The target was a fluoroacetyl-CoA-specific thioesterase-like domain-containing protein from Vagococcus, possibly one domain of it: MYEKEFLVMDTMTAKVMGSGDLPVLATPSLIAAVEETCRDFMKQRLSQEQTSVGVSISCQHLHPTGIGQSFVVKIIEKKFEKRKSEYIFEVADKRTKIAEGTHIRVIVNRQRFMKNLEN

The starting binder was an antibody Fv: VH: EVQLVESGGGVVQPGRSLRLSCAASGFTFSLRIMHWVRQAPGKGPEWVAVISHDNNDKHSADSVKGRFTISRDNSFNTLYLQMNSLGPEDTAVYYCARRSFSFSGGRVRNFLDFWGQGTLVTVSS VL: QSVLTQPPSVSGAPGQRVTISCTGSSSNIGAGESVHWYQQLPGRAPKLLIFDNNYRPSGVPDRFSGSKSGTSASLAITGLQTEDEAYYYCQSFDVSSSGGVFGGGTKVTVL

Co-folded model of the target and the binder:
Amino acid sequence: MYEKEFLVMDTMTAKVMGSGDLPVLATPSLIAAVEETCRDFMKQRLSQEQTSVGVSISCQHLHPTGIGQSFVVKIIEKKFEKRKSEYIFEVADKRTKIAEGTHIRVIVNRQRFMKNLEN
Amino acid sequence: EVQLVESGGGVVQPGRSLRLSCAASGFTFSLRIMHWVRQAPGKGPEWVAVISHDNNDKHSADSVKGRFTISRDNSFNTLYLQMNSLGPEDTAVYYCARRSFSFSGGRVRNFLDFWGQGTLVTVSS
Amino acid sequence: QSVLTQPPSVSGAPGQRVTISCTGSSSNIGAGESVHWYQQLPGRAPKLLIFDNNYRPSGVPDRFSGSKSGTSASLAITGLQTEDEAYYYCQSFDVSSSGGVFGGGTKVTVL
């Protein structure tokens, strides 16, 4: 089981990011925290020439979390198939579960991936 | 074994600055939220500052706002507290502390699960 | 001044039960915030004793227990032993503090 805790800063709010009007944790910031957690988990399993890139994410953001509070991303399930990894995640703050969903990442070679952008 | 070792304390005159360090080992430092907590002689602990995984996500208590800055260097597993404009009210033992959490029942609870031995800061003429 | 109020001292004979109160307000304990307890032996750093009101970390004897009701919390020590002589601090959370708020501490004396 892999988990990571995050603090909600004013720069992570919908108001500051422009994704909403209220000073609460923005869904994009929560999604970024989920991706970071999955990437950190994968990093332990990858060689220096490899990394993972996000392909898709599905997230239901159920409840708001305020500035100065924290939340934890928990990876509940992991499935690996070839170069693809799938994650089921749950996010909670001190009061309740605030989000849940799924995420898919693909393992790539760093140099080859960046080279293909040039073509 | 988890270790947190504070250093940099000493006797200073009012208005001066000090920088405290905390060397961490025995756990993955870059994944943990860290705190500075101080304890004045004969008093209970007082939270001073918190920092997340990098130097952009941090917050300080109102009593030290604008004067103290928490920071970290994850490549050297070290936590810092820069203390400026020190006054007699800042005299205390300063602890670095590791934040932990429990995730059950769809809720997260956080607390300080490990504290260093502390370093004494005395602000005196 | 501490945000949470604790008695400055309590005492008991070996084998007895002592309790330590921790009184907060509607902005912390009364808002449903969890209470944690720390033990500080003389000359030592605080050590986590109870978290989330009544949970014991591994290695903490079951003679230590916590409870919470309304705006207050309590730490109970049953079967008091001489090594329990220490300062005990409660901690909770308040919207005014990202790192929590603490009690002023209670000295437990074993007679």

The site consisted mostly of strands, with a few adjoining loops. Target residues carry no prefix here, while H: and L: mark the antibody's heavy and light chains, each numbered sequentially. The CDR-H3 loop laid H:Phe101, H:Phe103 and H:Val108 over a patch around Val72 and Ala92 and made backbone hydrogen bonds with Asp93 and Lys97. CDR-H1 and CDR-H2 met the stretch from Lys4 to Met9. Salt bridges joined H:Arg99 to Glu5 and L:Glu33 to Lys94. All structures and binding effects described here were computed, and none was measured.

The first mutant combined H:Asp57Val with H:Arg99Lys. The aspartate, in CDR-H2, had rested against Met9, and the arginine, in CDR-H3, had paired with Glu5 while hydrogen bonding to Ser70. Together the changes were predicted to impair binding severely, and the complex could not be modelled with confidence. Lysine keeps the positive charge but is shorter and lacks arginine's broad, flat set of hydrogen-bond donors, so it may have fitted less well between Glu5 and Ser70. The valine could also have been responsible.

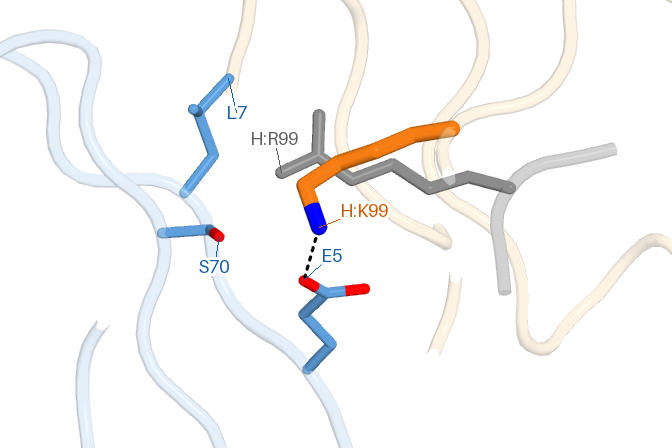
H:Arg99Lys is shown with Glu5, Leu7 and Ser70, the old side chain in gray, the new one in orange and the target residues in blue. The close-ups each come from a single predicted structure, whose polar contacts are dashed; the text follows the consensus of the predictions, so the two can differ.

Again from the starting design, H:Ile51Leu was paired with H:Arg99Leu, changing a CDR-H2 residue that only grazed Leu7 along with the arginine that held Glu5 and Ser70. This combination was predicted to impair binding. H:Leu51 made no consistent contact, and H:Leu99 lay against Glu5 and Leu7 with neither of the arginine's polar bonds. Elsewhere, hydrogen bonds appeared from H:Asp57 to Thr11 and from H:Asn110 to Glu5, while H:Ser52 eased off Leu7 and H:Arg107 off Arg95. The gains probably did not make up for the missing salt bridge.

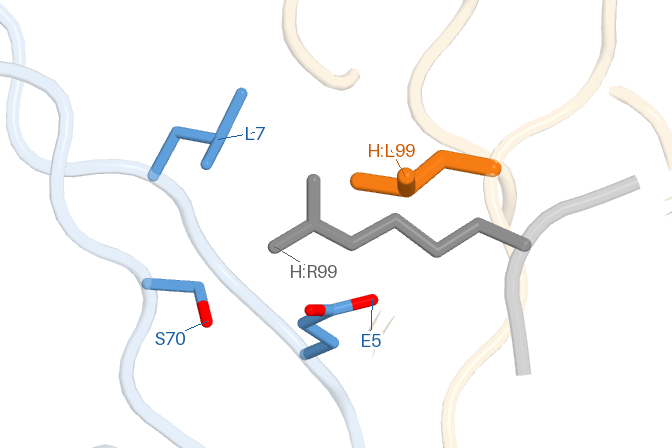
H:Arg99Leu is shown beside the target's Glu5, Leu7 and Ser70.

H:Arg99Asp and H:Val108Asp put two acidic residues into CDR-H3. One replaced the partner of Glu5, and the other a valine that covered Val72, Ala92 and Asp93 and bonded to Asp93 through its backbone. The pair was predicted to impair binding greatly, leaving no reliable model of the complex. A carboxylate would be expected to repel Glu5 from the first position and to be costly to bury at the second, though the two effects could not be separated.

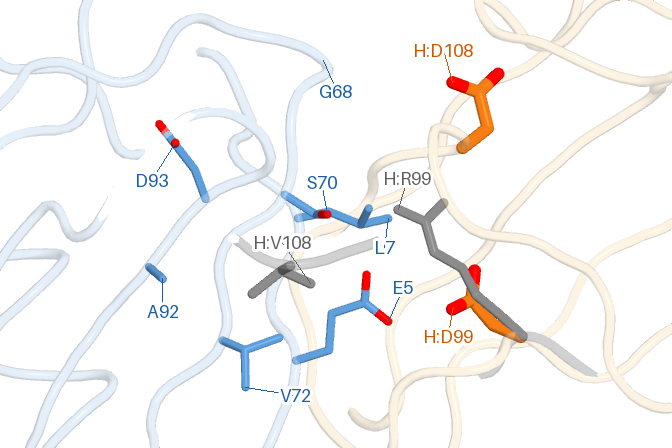
H:Val108Asp and H:Arg99Asp are overlaid on the earlier design's pose, near the target's Glu5, Ser70, Val72, Ala92 and Asp93.

In the light chain, L:Glu33Tyr came with L:Phe93Thr. The CDR-L1 glutamate had formed the salt bridge with Lys94, whereas the CDR-L3 phenylalanine had no steady contact with the target. These changes were predicted to impair binding sharply, and the antibody could not be placed with any certainty. Loss of the charge pair was a plausible cause, although removing a large aromatic ring might also have unsettled the neighbouring loops.

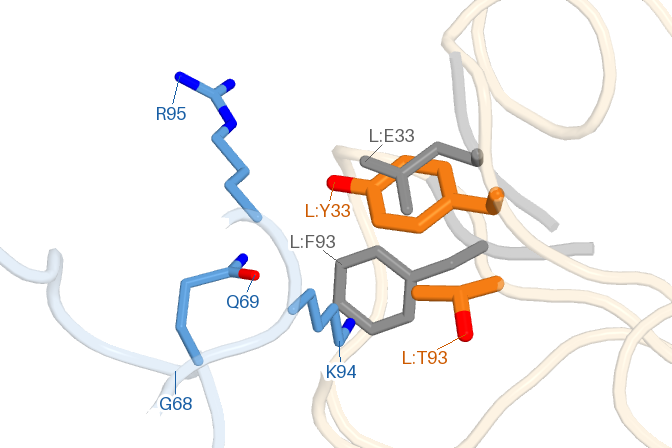
L:Glu33Tyr and L:Phe93Thr appear with the target's Gly68, Gln69, Lys94 and Arg95.

The next mutant carried H:Arg107Tyr and L:Glu33Gln. Both original residues had engaged the same target loop: the CDR-H3 arginine bonded to the backbone of Lys94 and leaned on Arg95, while the glutamate paired with the Lys94 side chain. Predicted binding was heavily impaired, and no trustworthy contacts could be read. Glutamine has nearly the shape of glutamate without its charge, so the result fitted a need for an acid facing this basic loop, but the tyrosine may have shared the blame.

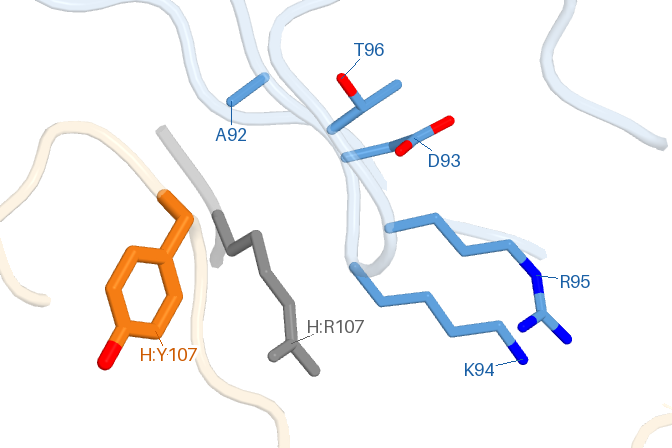
H:Arg107Tyr is overlaid on the earlier design's pose, beside target residues Ala92 to Thr96.

H:Asn110Leu, made alone, replaced a CDR-H3 asparagine that hydrogen bonded to Ser70. It was predicted to improve binding, and this mutant became the running best. The leucine only brushed Glu5 and Ser70, while H:His59 gained contact with Gly68 and H:His53 lost contact with Phe6. These contacts did not readily explain the gain. Perhaps the asparagine's hydrogen bond had not repaid the cost of stripping water from its amide.

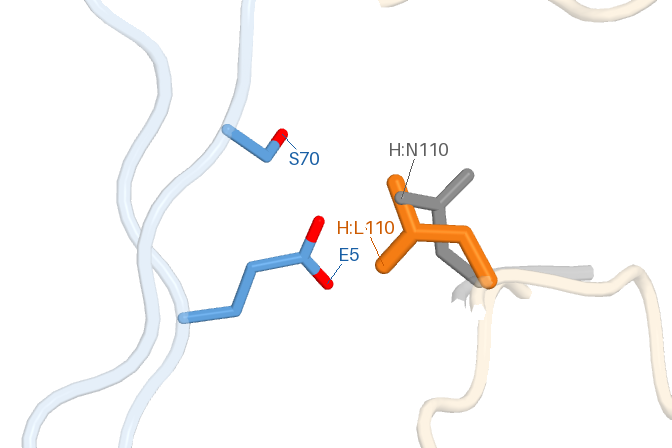
H:Asn110Leu is shown next to the target's Glu5 and Ser70.

On that background, H:Leu31Arg and H:Asn56Gly altered two residues at the rim. The CDR-H1 leucine had lightly touched Tyr2, Lys4 and Asp40, and the CDR-H2 asparagine had just reached Met9. The changes were predicted to leave binding about the same and were not kept. The arginine skimmed Gln44 and the glycine stayed in faint contact with Met9, suggesting that neither position contributed much.

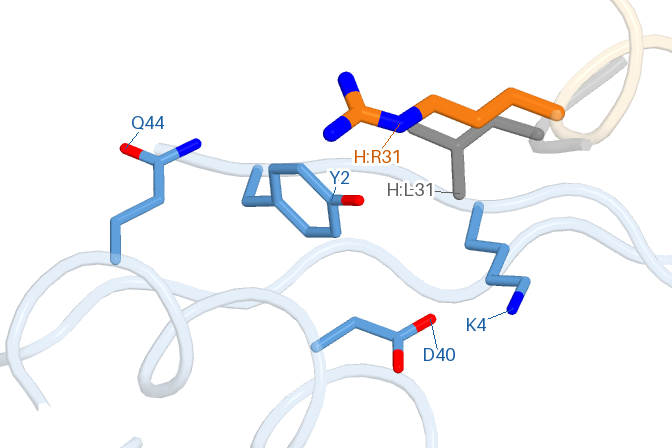
H:Leu31Arg is shown among the target's Tyr2, Lys4, Asp40 and Gln44.

H:Phe103Trp and H:Leu110Ile were then made together in CDR-H3. The phenylalanine had sat against Val72, Lys74, Glu90 and Ala92, and the leucine had lain loosely by Glu5 and Ser70. This mutant was predicted to improve binding and took over as the running best. Tryptophan kept those ring contacts and added a hydrogen bond to Glu3, while isoleucine fitted more closely against Ser70. H:Arg107 also settled against Lys94, and H:His59 left Gly68. The indole plausibly suited a hydrophobic patch edged with charges, offering both a wider face and an NH donor, but neither change was tested alone.

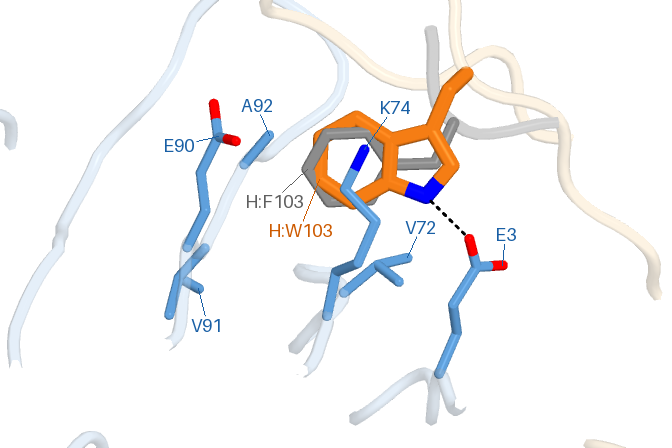
H:Phe103Trp is shown with the target's Glu3, Val72, Lys74, Glu90, Val91 and Ala92.

H:Arg99Gly with H:Trp103Met replaced the arginine at Glu5 and Ser70 as well as the new indole at Glu3 and the Val72 patch. Relative to the running best, they were predicted to impair binding severely, and no dependable arrangement of the complex emerged. Glycine cannot form the salt bridge and makes a loop more flexible, while methionine has neither a flat ring nor a side-chain donor. Either loss could have mattered.

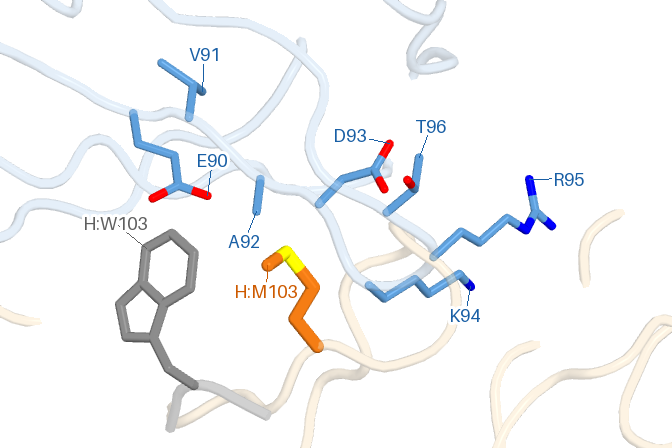
H:Trp103Met is overlaid on the earlier design's pose, with target residues Glu90 to Thr96.

Another mutant joined H:Ile33Leu to H:Ile110Leu. The CDR-H1 isoleucine had contacted Glu5, Phe6 and Leu7, and the CDR-H3 isoleucine had contacted Ser70. The two changes were predicted to improve binding, and both were carried forward alongside H:Trp103. H:Leu33 retained only Glu5, and H:Leu110 made glancing contact with Glu5, Ser70 and Lys94. H:Val50 lost its packing against Leu7, and H:Arg99 lost its hydrogen bond to Ser70, which therefore seemed dispensable. These mostly diminished contacts did not account for the gain, though moving the side-chain branches away from the backbone might have eased the fit.

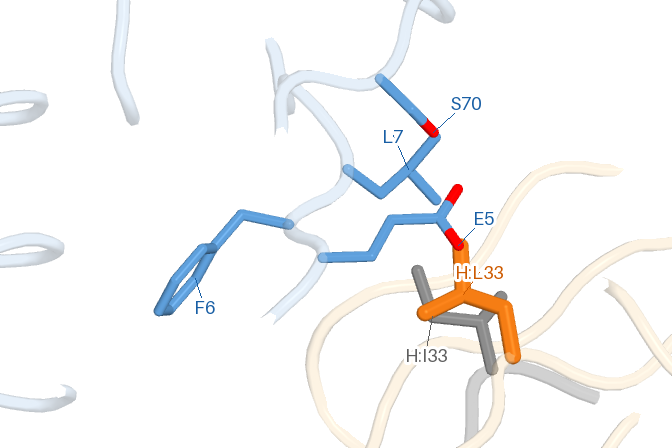
H:Ile33Leu appears beside the target's Glu5, Phe6, Leu7 and Ser70.

H:Asp57Asn neutralised the CDR-H2 residue lying against Met9. Predicted binding was essentially unchanged, so the running best kept its aspartate. Asparagine made the same contact, which suggested that charge mattered little beside this methionine. That did not clear the earlier valine, which differed in shape and polarity as well.

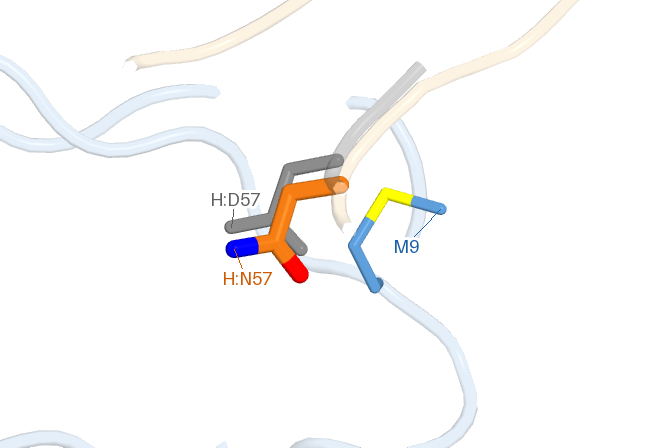
H:Asp57Asn is shown with the target's Met9.

In the same loop, H:Ser52Asp changed a serine that lightly touched Glu5 and Leu7. The change was predicted to impair binding and was set aside. The aspartate found no lasting contact with the target. It probably brought a negative charge too near Glu5, at a spot where a small neutral side chain had been comfortable.

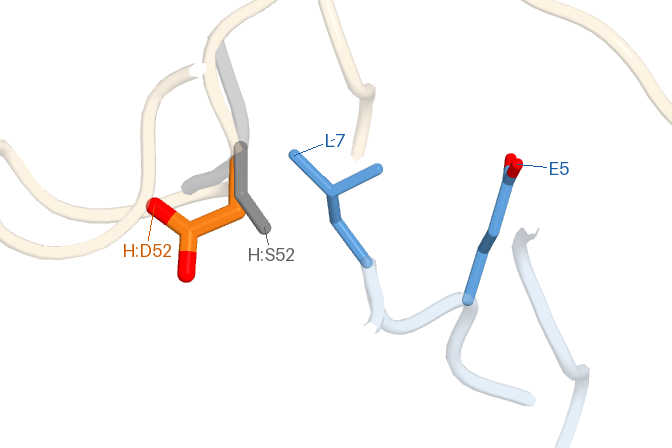
H:Ser52Asp is shown near the target's Glu5 and Leu7.

L:Glu33Trp replaced the glutamate that, in the running best, formed salt bridges with both Lys94 and Arg95. By itself it was predicted to impair binding greatly. The tryptophan lay against both residues, but the salt bridges were gone, as were the hydrogen bond from H:Arg107 to the Lys94 backbone and the contact of L:Phe93 with Gln69. New packing of H:Val50 on Leu7 and H:His59 on Gly68 did not compensate. Taken with the tyrosine and glutamine mutants, this pointed to negative charge as the likely requirement here.

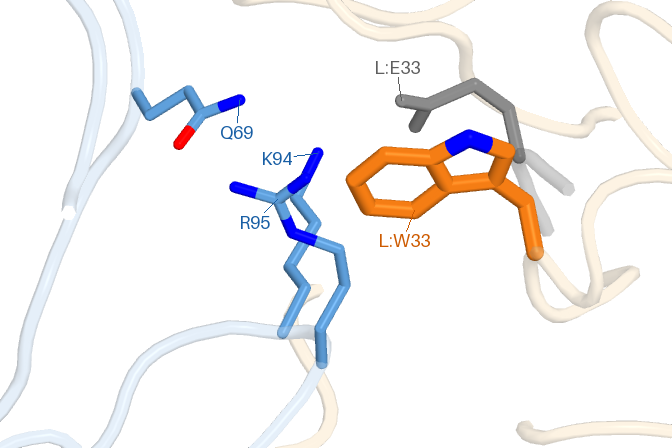
L:Glu33Trp is shown with the target's Gln69, Lys94 and Arg95.

H:Arg107Ala shortened the CDR-H3 side chain that ran along Lys94, Arg95 and Thr96 and hydrogen bonded to the Lys94 backbone. Alanine was predicted to impair binding, and the running best stood. Only the Thr96 contact survived, although L:Phe93 now reached Gly68. The cost could have come from the lost packing, the lost hydrogen bond or both.

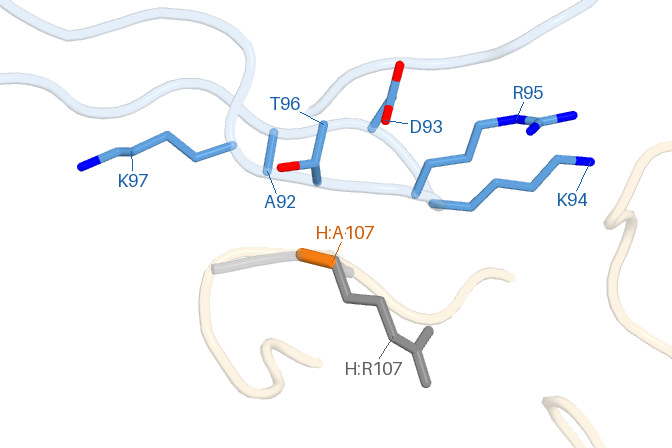
H:Arg107Ala is shown alongside target residues Ala92 to Lys97.

H:Arg107Phe put an aromatic ring in place of that same arginine, with its backbone partner at Lys94 and its packing from Lys94 to Thr96. This too was predicted to impair binding. Phenylalanine still touched all three residues, and H:Trp103 gained contact with Val91, but the hydrogen bond was absent. Since both a small and a large replacement fell short, that bond was probably an important part of the arginine's contribution.

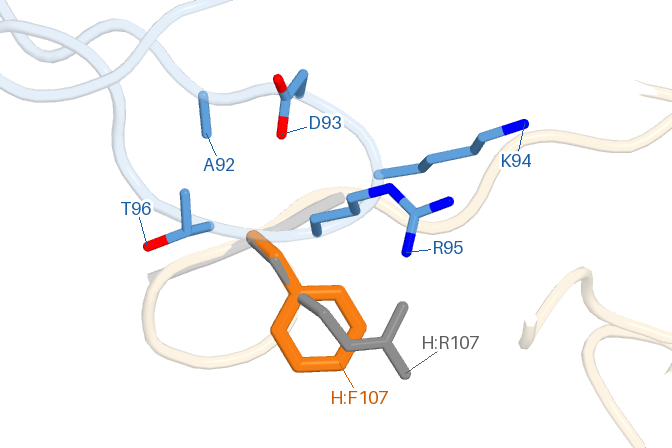
H:Arg107Phe appears beside target residues Ala92 to Thr96.

The best design overall carried H:Ile33Leu, H:Phe103Trp and H:Asn110Leu. Together these changes were predicted to improve binding greatly over the start, and the interface was modelled with confidence.

Its sequence was: VH: EVQLVESGGGVVQPGRSLRLSCAASGFTFSLRLMHWVRQAPGKGPEWVAVISHDNNDKHSADSVKGRFTISRDNSFNTLYLQMNSLGPEDTAVYYCARRSFSWSGGRVRLFLDFWGQGTLVTVSS VL: QSVLTQPPSVSGAPGQRVTISCTGSSSNIGAGESVHWYQQLPGRAPKLLIFDNNYRPSGVPDRFSGSKSGTSASLAITGLQTEDEAYYYCQSFDVSSSGGVFGGGTKVTVL

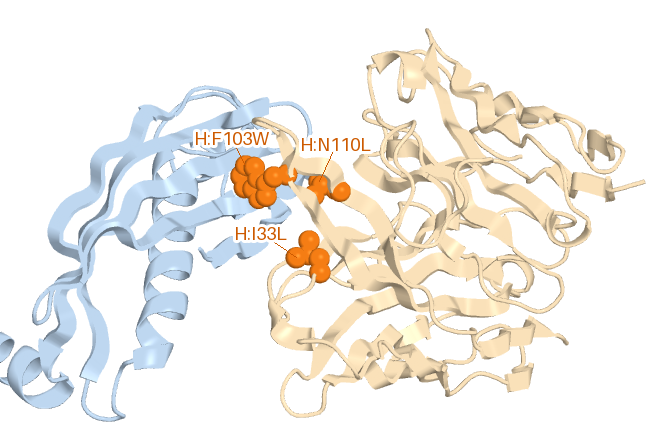
The whole final complex is shown with the target in pale blue, the binder in pale orange and the side chains that differ from the start as orange spheres.

The predictions favoured a binder whose CDR-H3 covered the Val72 and Ala92 patch with hydrophobic side chains: H:Phe101, H:Val108 and a tryptophan at H:103 that could also bond to Glu3. Backbone hydrogen bonds from H:Gly106 to Lys97 and from H:Val108 to Asp93 aligned that loop with the target. On one side, the basic Lys94 and Arg95 loop was best met by an acid at L:33 and an arginine at H:107 able to reach its backbone, both supported by single changes. On the other, Glu5 was best met by arginine at H:99, although every replacement there came with a second change, and H:His53 bonded to the Glu5 backbone. Leucine was favoured over asparagine at H:110, and leucines at H:33 and H:110 together over isoleucines, for reasons the contacts left open. The rim positions H:31, H:56 and H:57 allowed some variation without gain. The predictions argued against trading the charged anchors for nonpolar bulk, even where packing was preserved, and against adding acids near Glu5 or over the hydrophobic patch.